Designing a nanobody against ribosomal protein eL22

The binder covers a patch of the eukaryotic large ribosomal subunit protein eL22 where helices and loops present hydrophobic side chains among aspartates and lysines. Every structure and binding effect described here is a computed estimate, not a measurement.

Target sequence: MTSKTVAKGGSAKTNKKAPQKQKYIIDASSPSRDSIFDSAAFEKFLHDKIKINGRPGQLGDVVTITRSDDHKITITTSTHVFSKRYMKYLTKKFMKKKKIRDWLRVVSTDPHSYEIRYFNISNEAEDDEEE

Starting nanobody: QVQLQESGGGLVQAGGSLRLSCAASGNISNIFAAGWYRQAPGKEREFVAGIVLGVRIRYADSVKGRFTISRDNAKNTVYLQMNSLKPEDTAVYYCAVQVYTGLPDQPYEMYWGQGTQVTVSS

Numbering runs sequentially along each chain and follows no antibody scheme. Target residues are always labelled as such; all others belong to the binder, whose three binding loops are CDR1, CDR2 and CDR3. At the start, Ala33, Phe47 and Val52 rest against target Trp103, while side chains from all three loops meet target Ile36. Each design makes its swaps on the running best, initially this starting nanobody.

1. This design puts threonine in place of Phe32, lysine in place of Gly50, lysine in place of Arg56 and asparagine in place of Tyr108. The predicted binding outcome, against the running best, is a loss. Originally, Phe32 touches target Ile36, Gly50 grazes target Trp103, Arg56 pairs with target Asp34, and Tyr108 lies against target Ile36, Lys98 and Ile100. Losing aromatic surface or crowding the target tryptophan could hurt, but the variant has no reliable pose and no swap can be singled out.

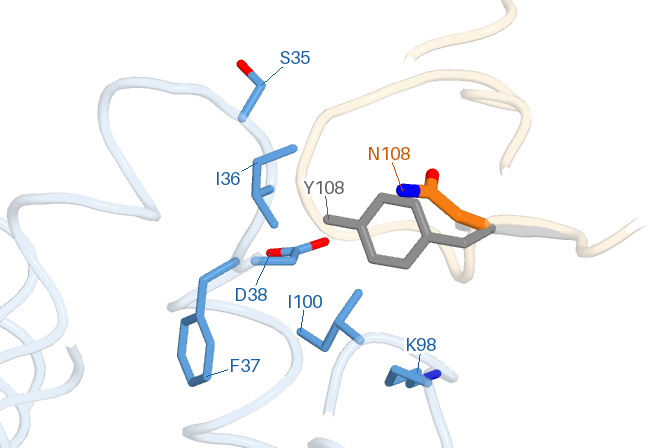
Asparagine in place of Tyr108, overlaid on the earlier pose near target Ile36, Lys98 and Ile100, with the old side chain gray, the new one orange and target residues blue. Throughout, dashed lines are the polar contacts of just the one model drawn; the text goes by what most predictions agree on, which may be fewer bonds.

2. Glycine in place of Leu53, with glutamate in place of Met110, is expected to leave the binder holding the target less tightly. Leu53 in CDR2 covers target Asp34 and Ile36, whereas Met110 in CDR3 has no steady partner. Removing the leucine side chain is a plausible cause, although the new contacts are too uncertain to check.

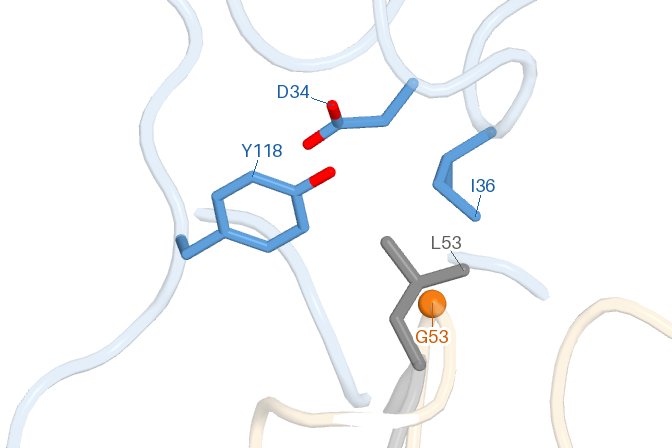
Glycine in place of Leu53, near target Asp34, Ile36 and Tyr118.

3. Phenylalanine in place of Tyr108, glutamate in place of Met110, and their modelled consequence for complex formation: a gain. Without its hydroxyl, the ring at 108 gives up hydrogen bonds to the backbone of target Ser35 and Ile36 but stays against target Ile36 and Ile100. Glu110 adds a salt bridge, a pairing of opposite charges, with target Lys99. Either swap could help, and both are carried forward.

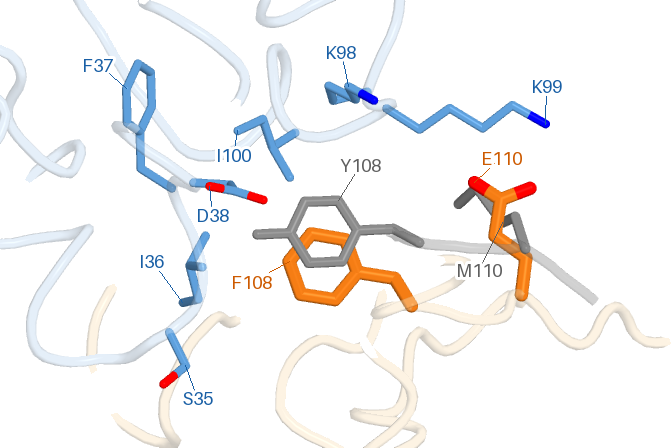
Phenylalanine in place of Tyr108 and glutamate in place of Met110, with target Ile36, Lys99 and Ile100.

4. For methionine in place of Phe32, the computed effect on binding is unfavorable. The CDR1 phenylalanine leans on target Ile36. Methionine is also hydrophobic, but its flexible chain may settle there less readily; with no dependable pose, that remains a guess.

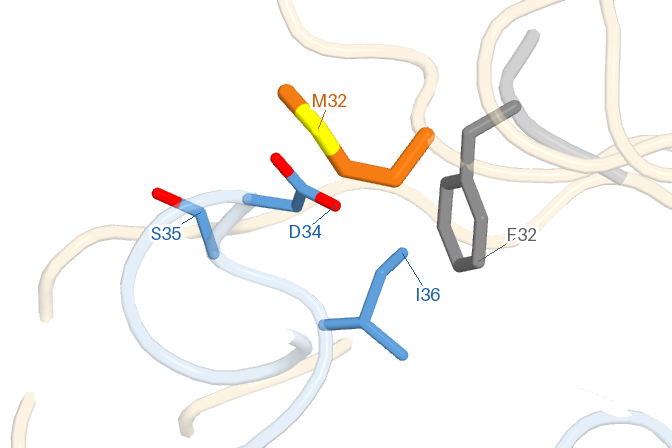
Methionine in place of Phe32, beside target Asp34, Ser35 and Ile36.

5. The predicted binding outcome for leucine in place of Val52, compared with the running best, is a gain. Both side chains reach from CDR2 to target Trp103 and Tyr118, so the longer leucine presumably fills the space beside these rings better. The swap is kept, even though Leu53 loses touch with target Tyr118, Tyr100 eases off target Ile36, and Arg58 loses a salt bridge to target Asp102.

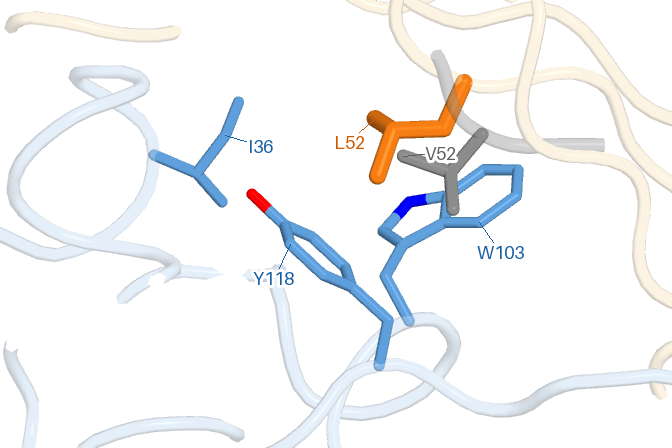
Leucine in place of Val52, among target Ile36, Trp103 and Tyr118.

6. Valine in place of Tyr100 is expected to leave the binder attached far less tightly. This CDR3 tyrosine only brushes target Asp34, Ser35 and Ile36, and the variant cannot be placed with confidence. The contacts do not explain so large a drop; perhaps valine, which branches close to the backbone, disturbs the loop's shape.

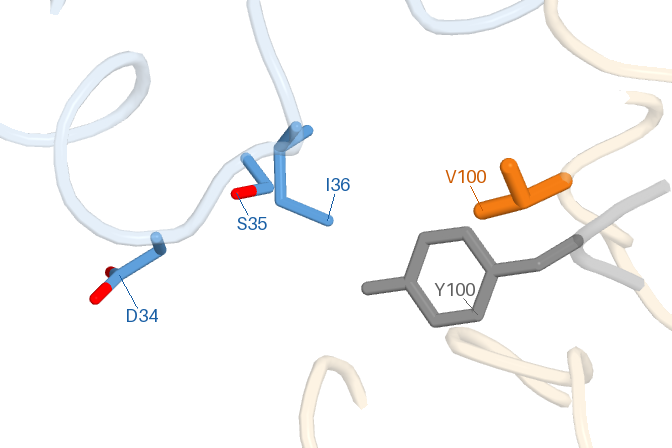
Valine in place of Tyr100, near target Asp34, Ser35 and Ile36.

7. This design puts valine in place of Phe32, valine in place of Ala34, leucine in place of Gln106 and aspartate in place of Pro107. The modelled consequence for complex formation: a gain. Neither Gln106 nor Pro107 has a steady partner. Leu106 now lies against target Ser35 and Asp38, hydrogen bonding to the latter through its backbone, and Asp107 forms a salt bridge with target Lys98. In CDR1, Val32 loosens the contact with target Ile36, while Val34, like alanine, just grazes target Trp103. The added CDR3 contacts are a likely explanation, though no swap is isolated. All four are carried forward.

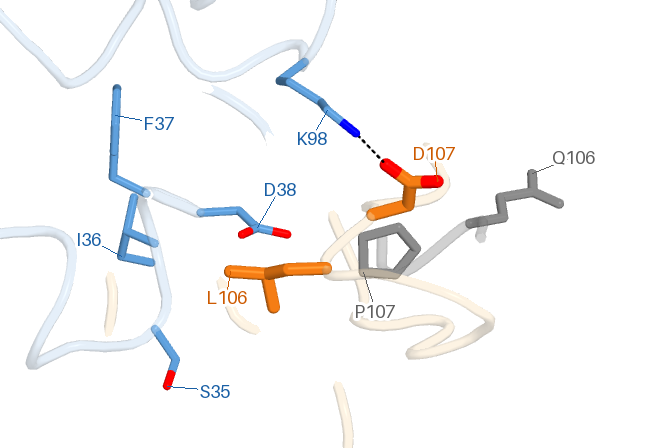
Leucine in place of Gln106 and aspartate in place of Pro107, near target Ser35, Asp38 and Lys98, with the old binder overlaid on the new pose.

8. For valine in place of Leu52, the computed effect on binding is strongly unfavorable. Leu52 by now touches target Ile36 as well as target Trp103 and Tyr118, and the reversal leaves no trustworthy pose. Together with design 5, this tests the position in both directions and suggests that leucine's extra reach matters.

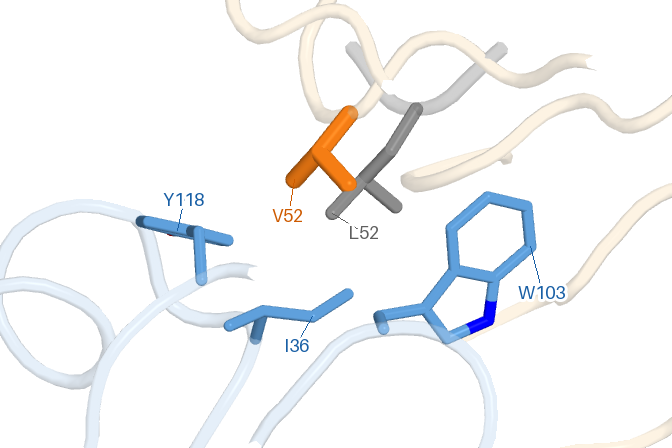
Valine in place of Leu52, among target Ile36, Trp103 and Tyr118.

9. The predicted binding outcome for tyrosine in place of Val34 and methionine in place of Arg56, against the running best, is a loss. Tyr34, despite its size, still only skims target Trp103. Met56 meets target Trp103, Tyr118 and Phe119 but cannot keep arginine's salt bridge to target Asp34. The binder shifts, bringing Val55 onto target Tyr118 and pulling Leu53 off target Asp34 and Ile36. The new hydrophobic contacts apparently fail to make up for what is lost.

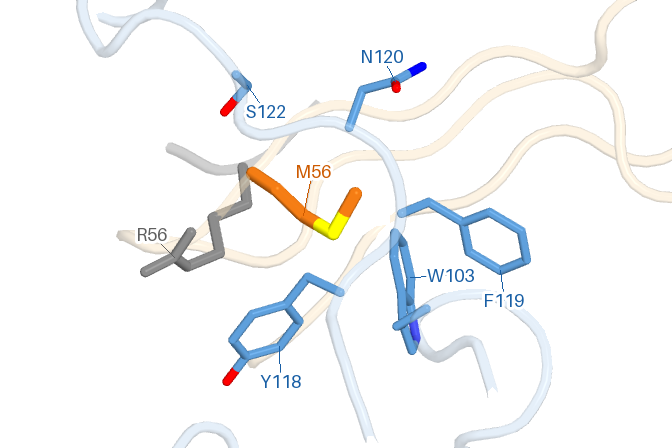
Methionine in place of Arg56, near target Trp103, Tyr118 and Phe119, with the old binder overlaid on the new pose.

10. Phenylalanine in place of Gly50, with leucine in place of Asp107, is expected to leave the binder with a much weaker hold. Gly50 sits close to target Trp103, where a ring may not fit, and leucine cannot replace the charge pairing of Asp107 with target Lys98. Either could be responsible, and no convincing pose emerges.

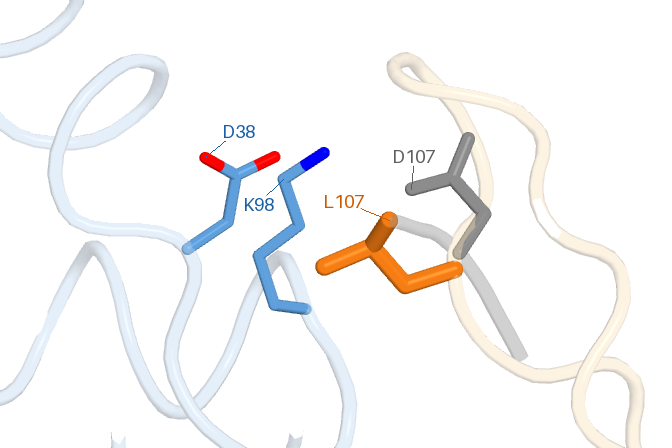
Leucine in place of Asp107, overlaid on the earlier pose near target Asp38 and Lys98.

11. Serine in place of Asp105, and its modelled consequence for complex formation: about no difference. Asp105 holds a negative charge near target Asp38, which the neutral serine only lightly touches. Removing a repulsion sounds useful, but this one may cost little, perhaps because water screens it. The running best keeps Asp105.

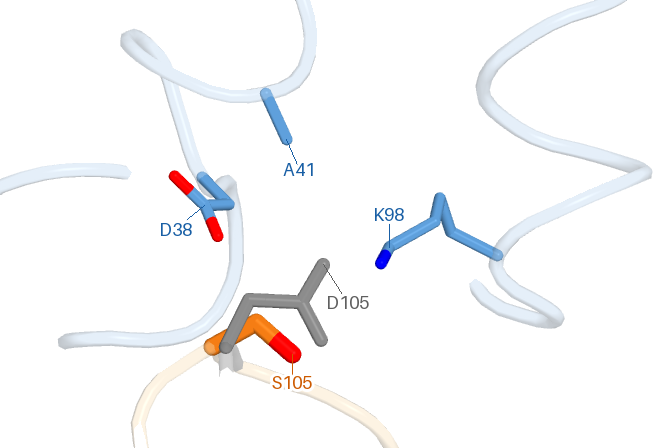
Serine in place of Asp105, with target Asp38, Ala41 and Lys98.

12. For glutamate in place of Tyr100 and phenylalanine in place of Leu106, the computed effect on binding is unfavorable. Tyr100 hydrogen bonds to the backbone of target Ser35, whereas Glu100 finds no lasting partner. Phe106 still meets target Asp38 but lacks leucine's backbone hydrogen bond to it and its contact with target Ser35. Both swaps thin the contact with the same target loop, so both may contribute.

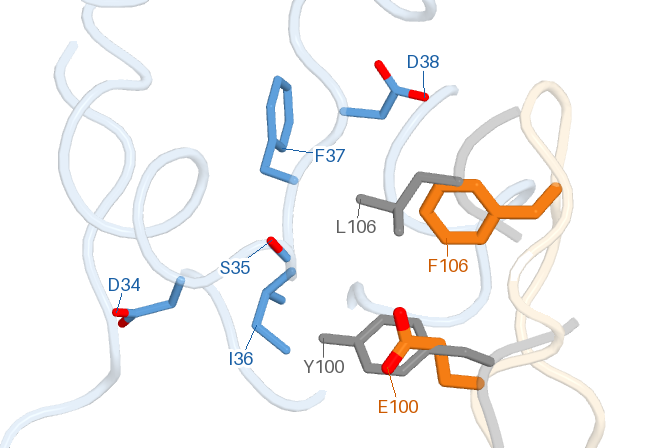
Glutamate in place of Tyr100 and phenylalanine in place of Leu106, along target Asp34 through Asp38.

13. This design puts phenylalanine in place of Ala33, valine in place of Ile57, threonine in place of Asp107 and arginine in place of Phe108. The predicted binding outcome, against the running best, is a large loss. Phe33 stays on target Trp103, and Val57 drops a faint contact with target Ile121. Thr107 forfeits the salt bridge to target Lys98. Arg108 touches target Ile36 and hydrogen bonds to its backbone, but leaves target Ile100. Although Glu110 regains its pairing with target Lys99, the broken bridge and a charge on hydrophobic surface plausibly cost more.

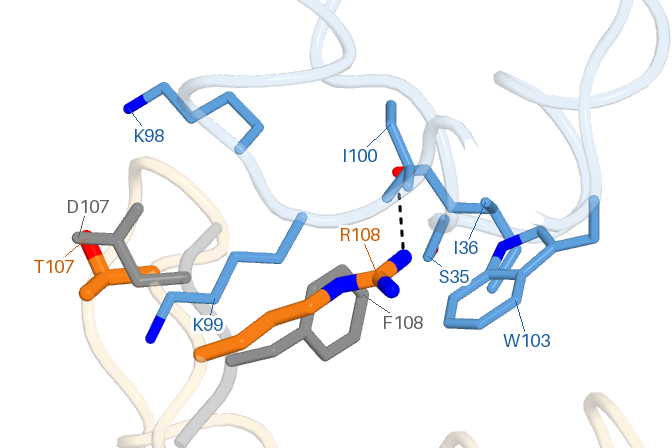
Threonine in place of Asp107 and arginine in place of Phe108, with target Ile36, Lys98 and Ile100.

14. Leucine in place of Gln98, with valine in place of Thr101, is expected to leave the binder holding the target more tightly. Gln98 hydrogen bonds to target Trp103 and the backbone of target Lys99. Leu98 instead rests against that lysine, whose long hydrocarbon stem can suit a nonpolar neighbour. Position 101 makes no steady contact before or after. Tyr100 loses its hydrogen bond to target Ser35, while Leu106 gains contact with target Phe37 and a backbone hydrogen bond to target Lys98, suggesting that CDR3 settles differently. Both swaps are kept, and neither can claim the gain alone.

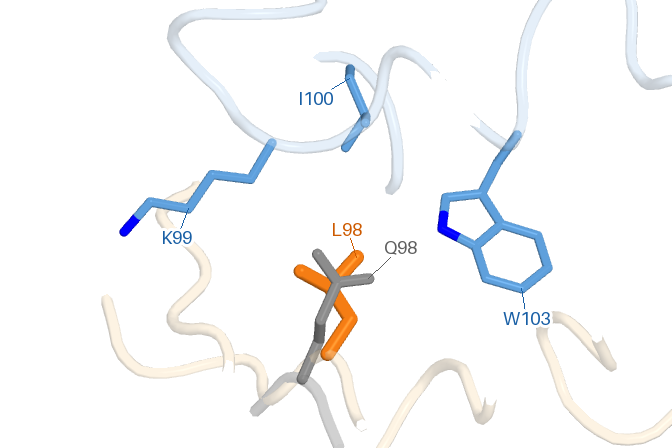
Leucine in place of Gln98, beside target Lys99, Ile100 and Trp103.

15. This design puts leucine in place of Ile57, serine in place of Gly102, proline in place of Leu103 and asparagine in place of Pro104. The modelled consequence for complex formation: essentially no difference. Ile57 rests on target Ile121, while Leu57 only skims it and target Phe119. Positions 102 to 104 have no steady partners in either version, which may explain their tolerance. Leu106 loses contacts as Tyr100 and Phe108 gain hydrogen bonds, possibly an even trade. The running best is unchanged.

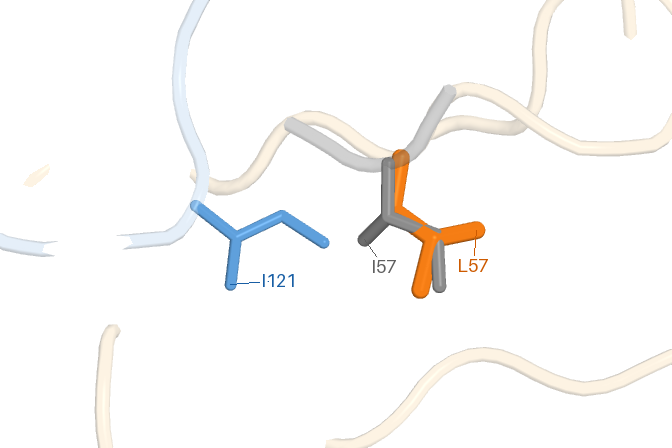
Leucine in place of Ile57, next to target Ile121.

16. For threonine in place of Ile28 and arginine in place of Tyr100, the computed effect on binding is roughly null. Position 28 in CDR1 has no steady contact with either side chain. Tyr100 now has none either, and Arg100 merely brushes target Ser35. Leu106 loses its backbone hydrogen bond to target Lys98 without evident cost. Neither swap is kept.

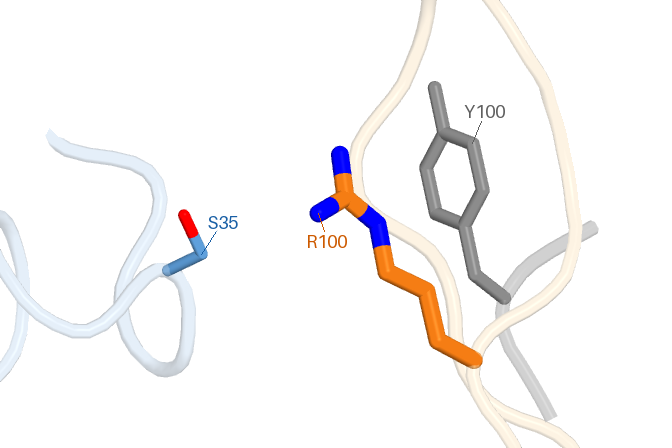
Arginine in place of Tyr100, near target Ser35.

17. The predicted binding outcome for arginine in place of Tyr100 alone, compared with the running best, is a wash. Again, a tyrosine without a steady partner gives way to an arginine that just reaches target Ser35. The tyrosine ring thus seems dispensable in this version of CDR3, though the valine result in an earlier version warns against assuming that anything fits. Tyr100 stays.

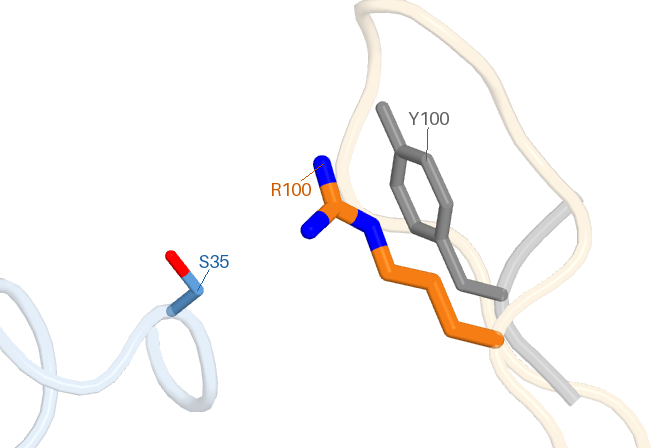
Arginine in place of Tyr100 as a single swap, beside target Ser35.

The overall best is design 14, predicted to bind far better than the start and modelled with a confident interface. It carries Val32, Val34, Leu52, Leu98, Val101, Leu106, Asp107, Phe108 and Glu110.

Final nanobody: QVQLQESGGGLVQAGGSLRLSCAASGNISNIVAVGWYRQAPGKEREFVAGILLGVRIRYADSVKGRFTISRDNAKNTVYLQMNSLKPEDTAVYYCAVLVYVGLPDLDFEEYWGQGTQVTVSS

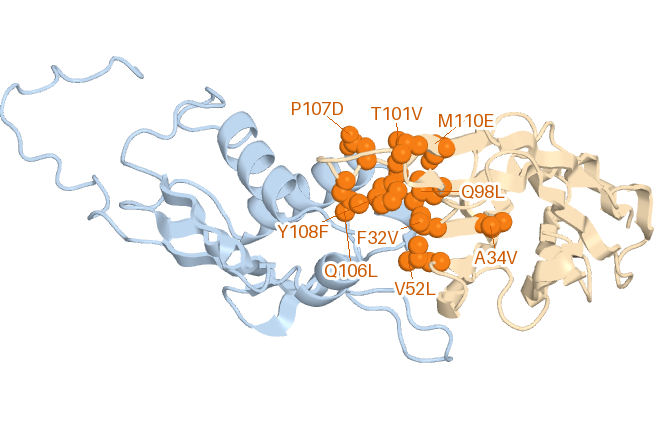
The whole final complex, with the target pale blue, the binder pale orange and side chains that differ from the start as orange spheres.

The predictions favor a hydrophobic centre with matched charges around it. The clearest preference is leucine over valine at 52, against target Trp103 and Tyr118. Ala33 and Phe47 also cover that tryptophan, while Leu53 and Phe108 cover target Ile36. In CDR3, the favored combinations lay Leu106 along target Ser35 through Asp38 and Leu98 against target Lys99, though neither is tested alone.

Around this centre, the favored design pairs positive Arg56 with target Asp34, negative Asp107 with target Lys98, and Glu109 with target Lys99, with Glu110 alongside. Tyr37 and Arg58 supply hydrogen bonds to target Asp102.

The predictions argue against valine at 52 or 100 and methionine at 32. More tentatively, since these swaps come in groups, they disfavor bulk at 50, glycine at 53, a strongly polar side chain replacing the ring at 108, and removing the charge at 56 or 107.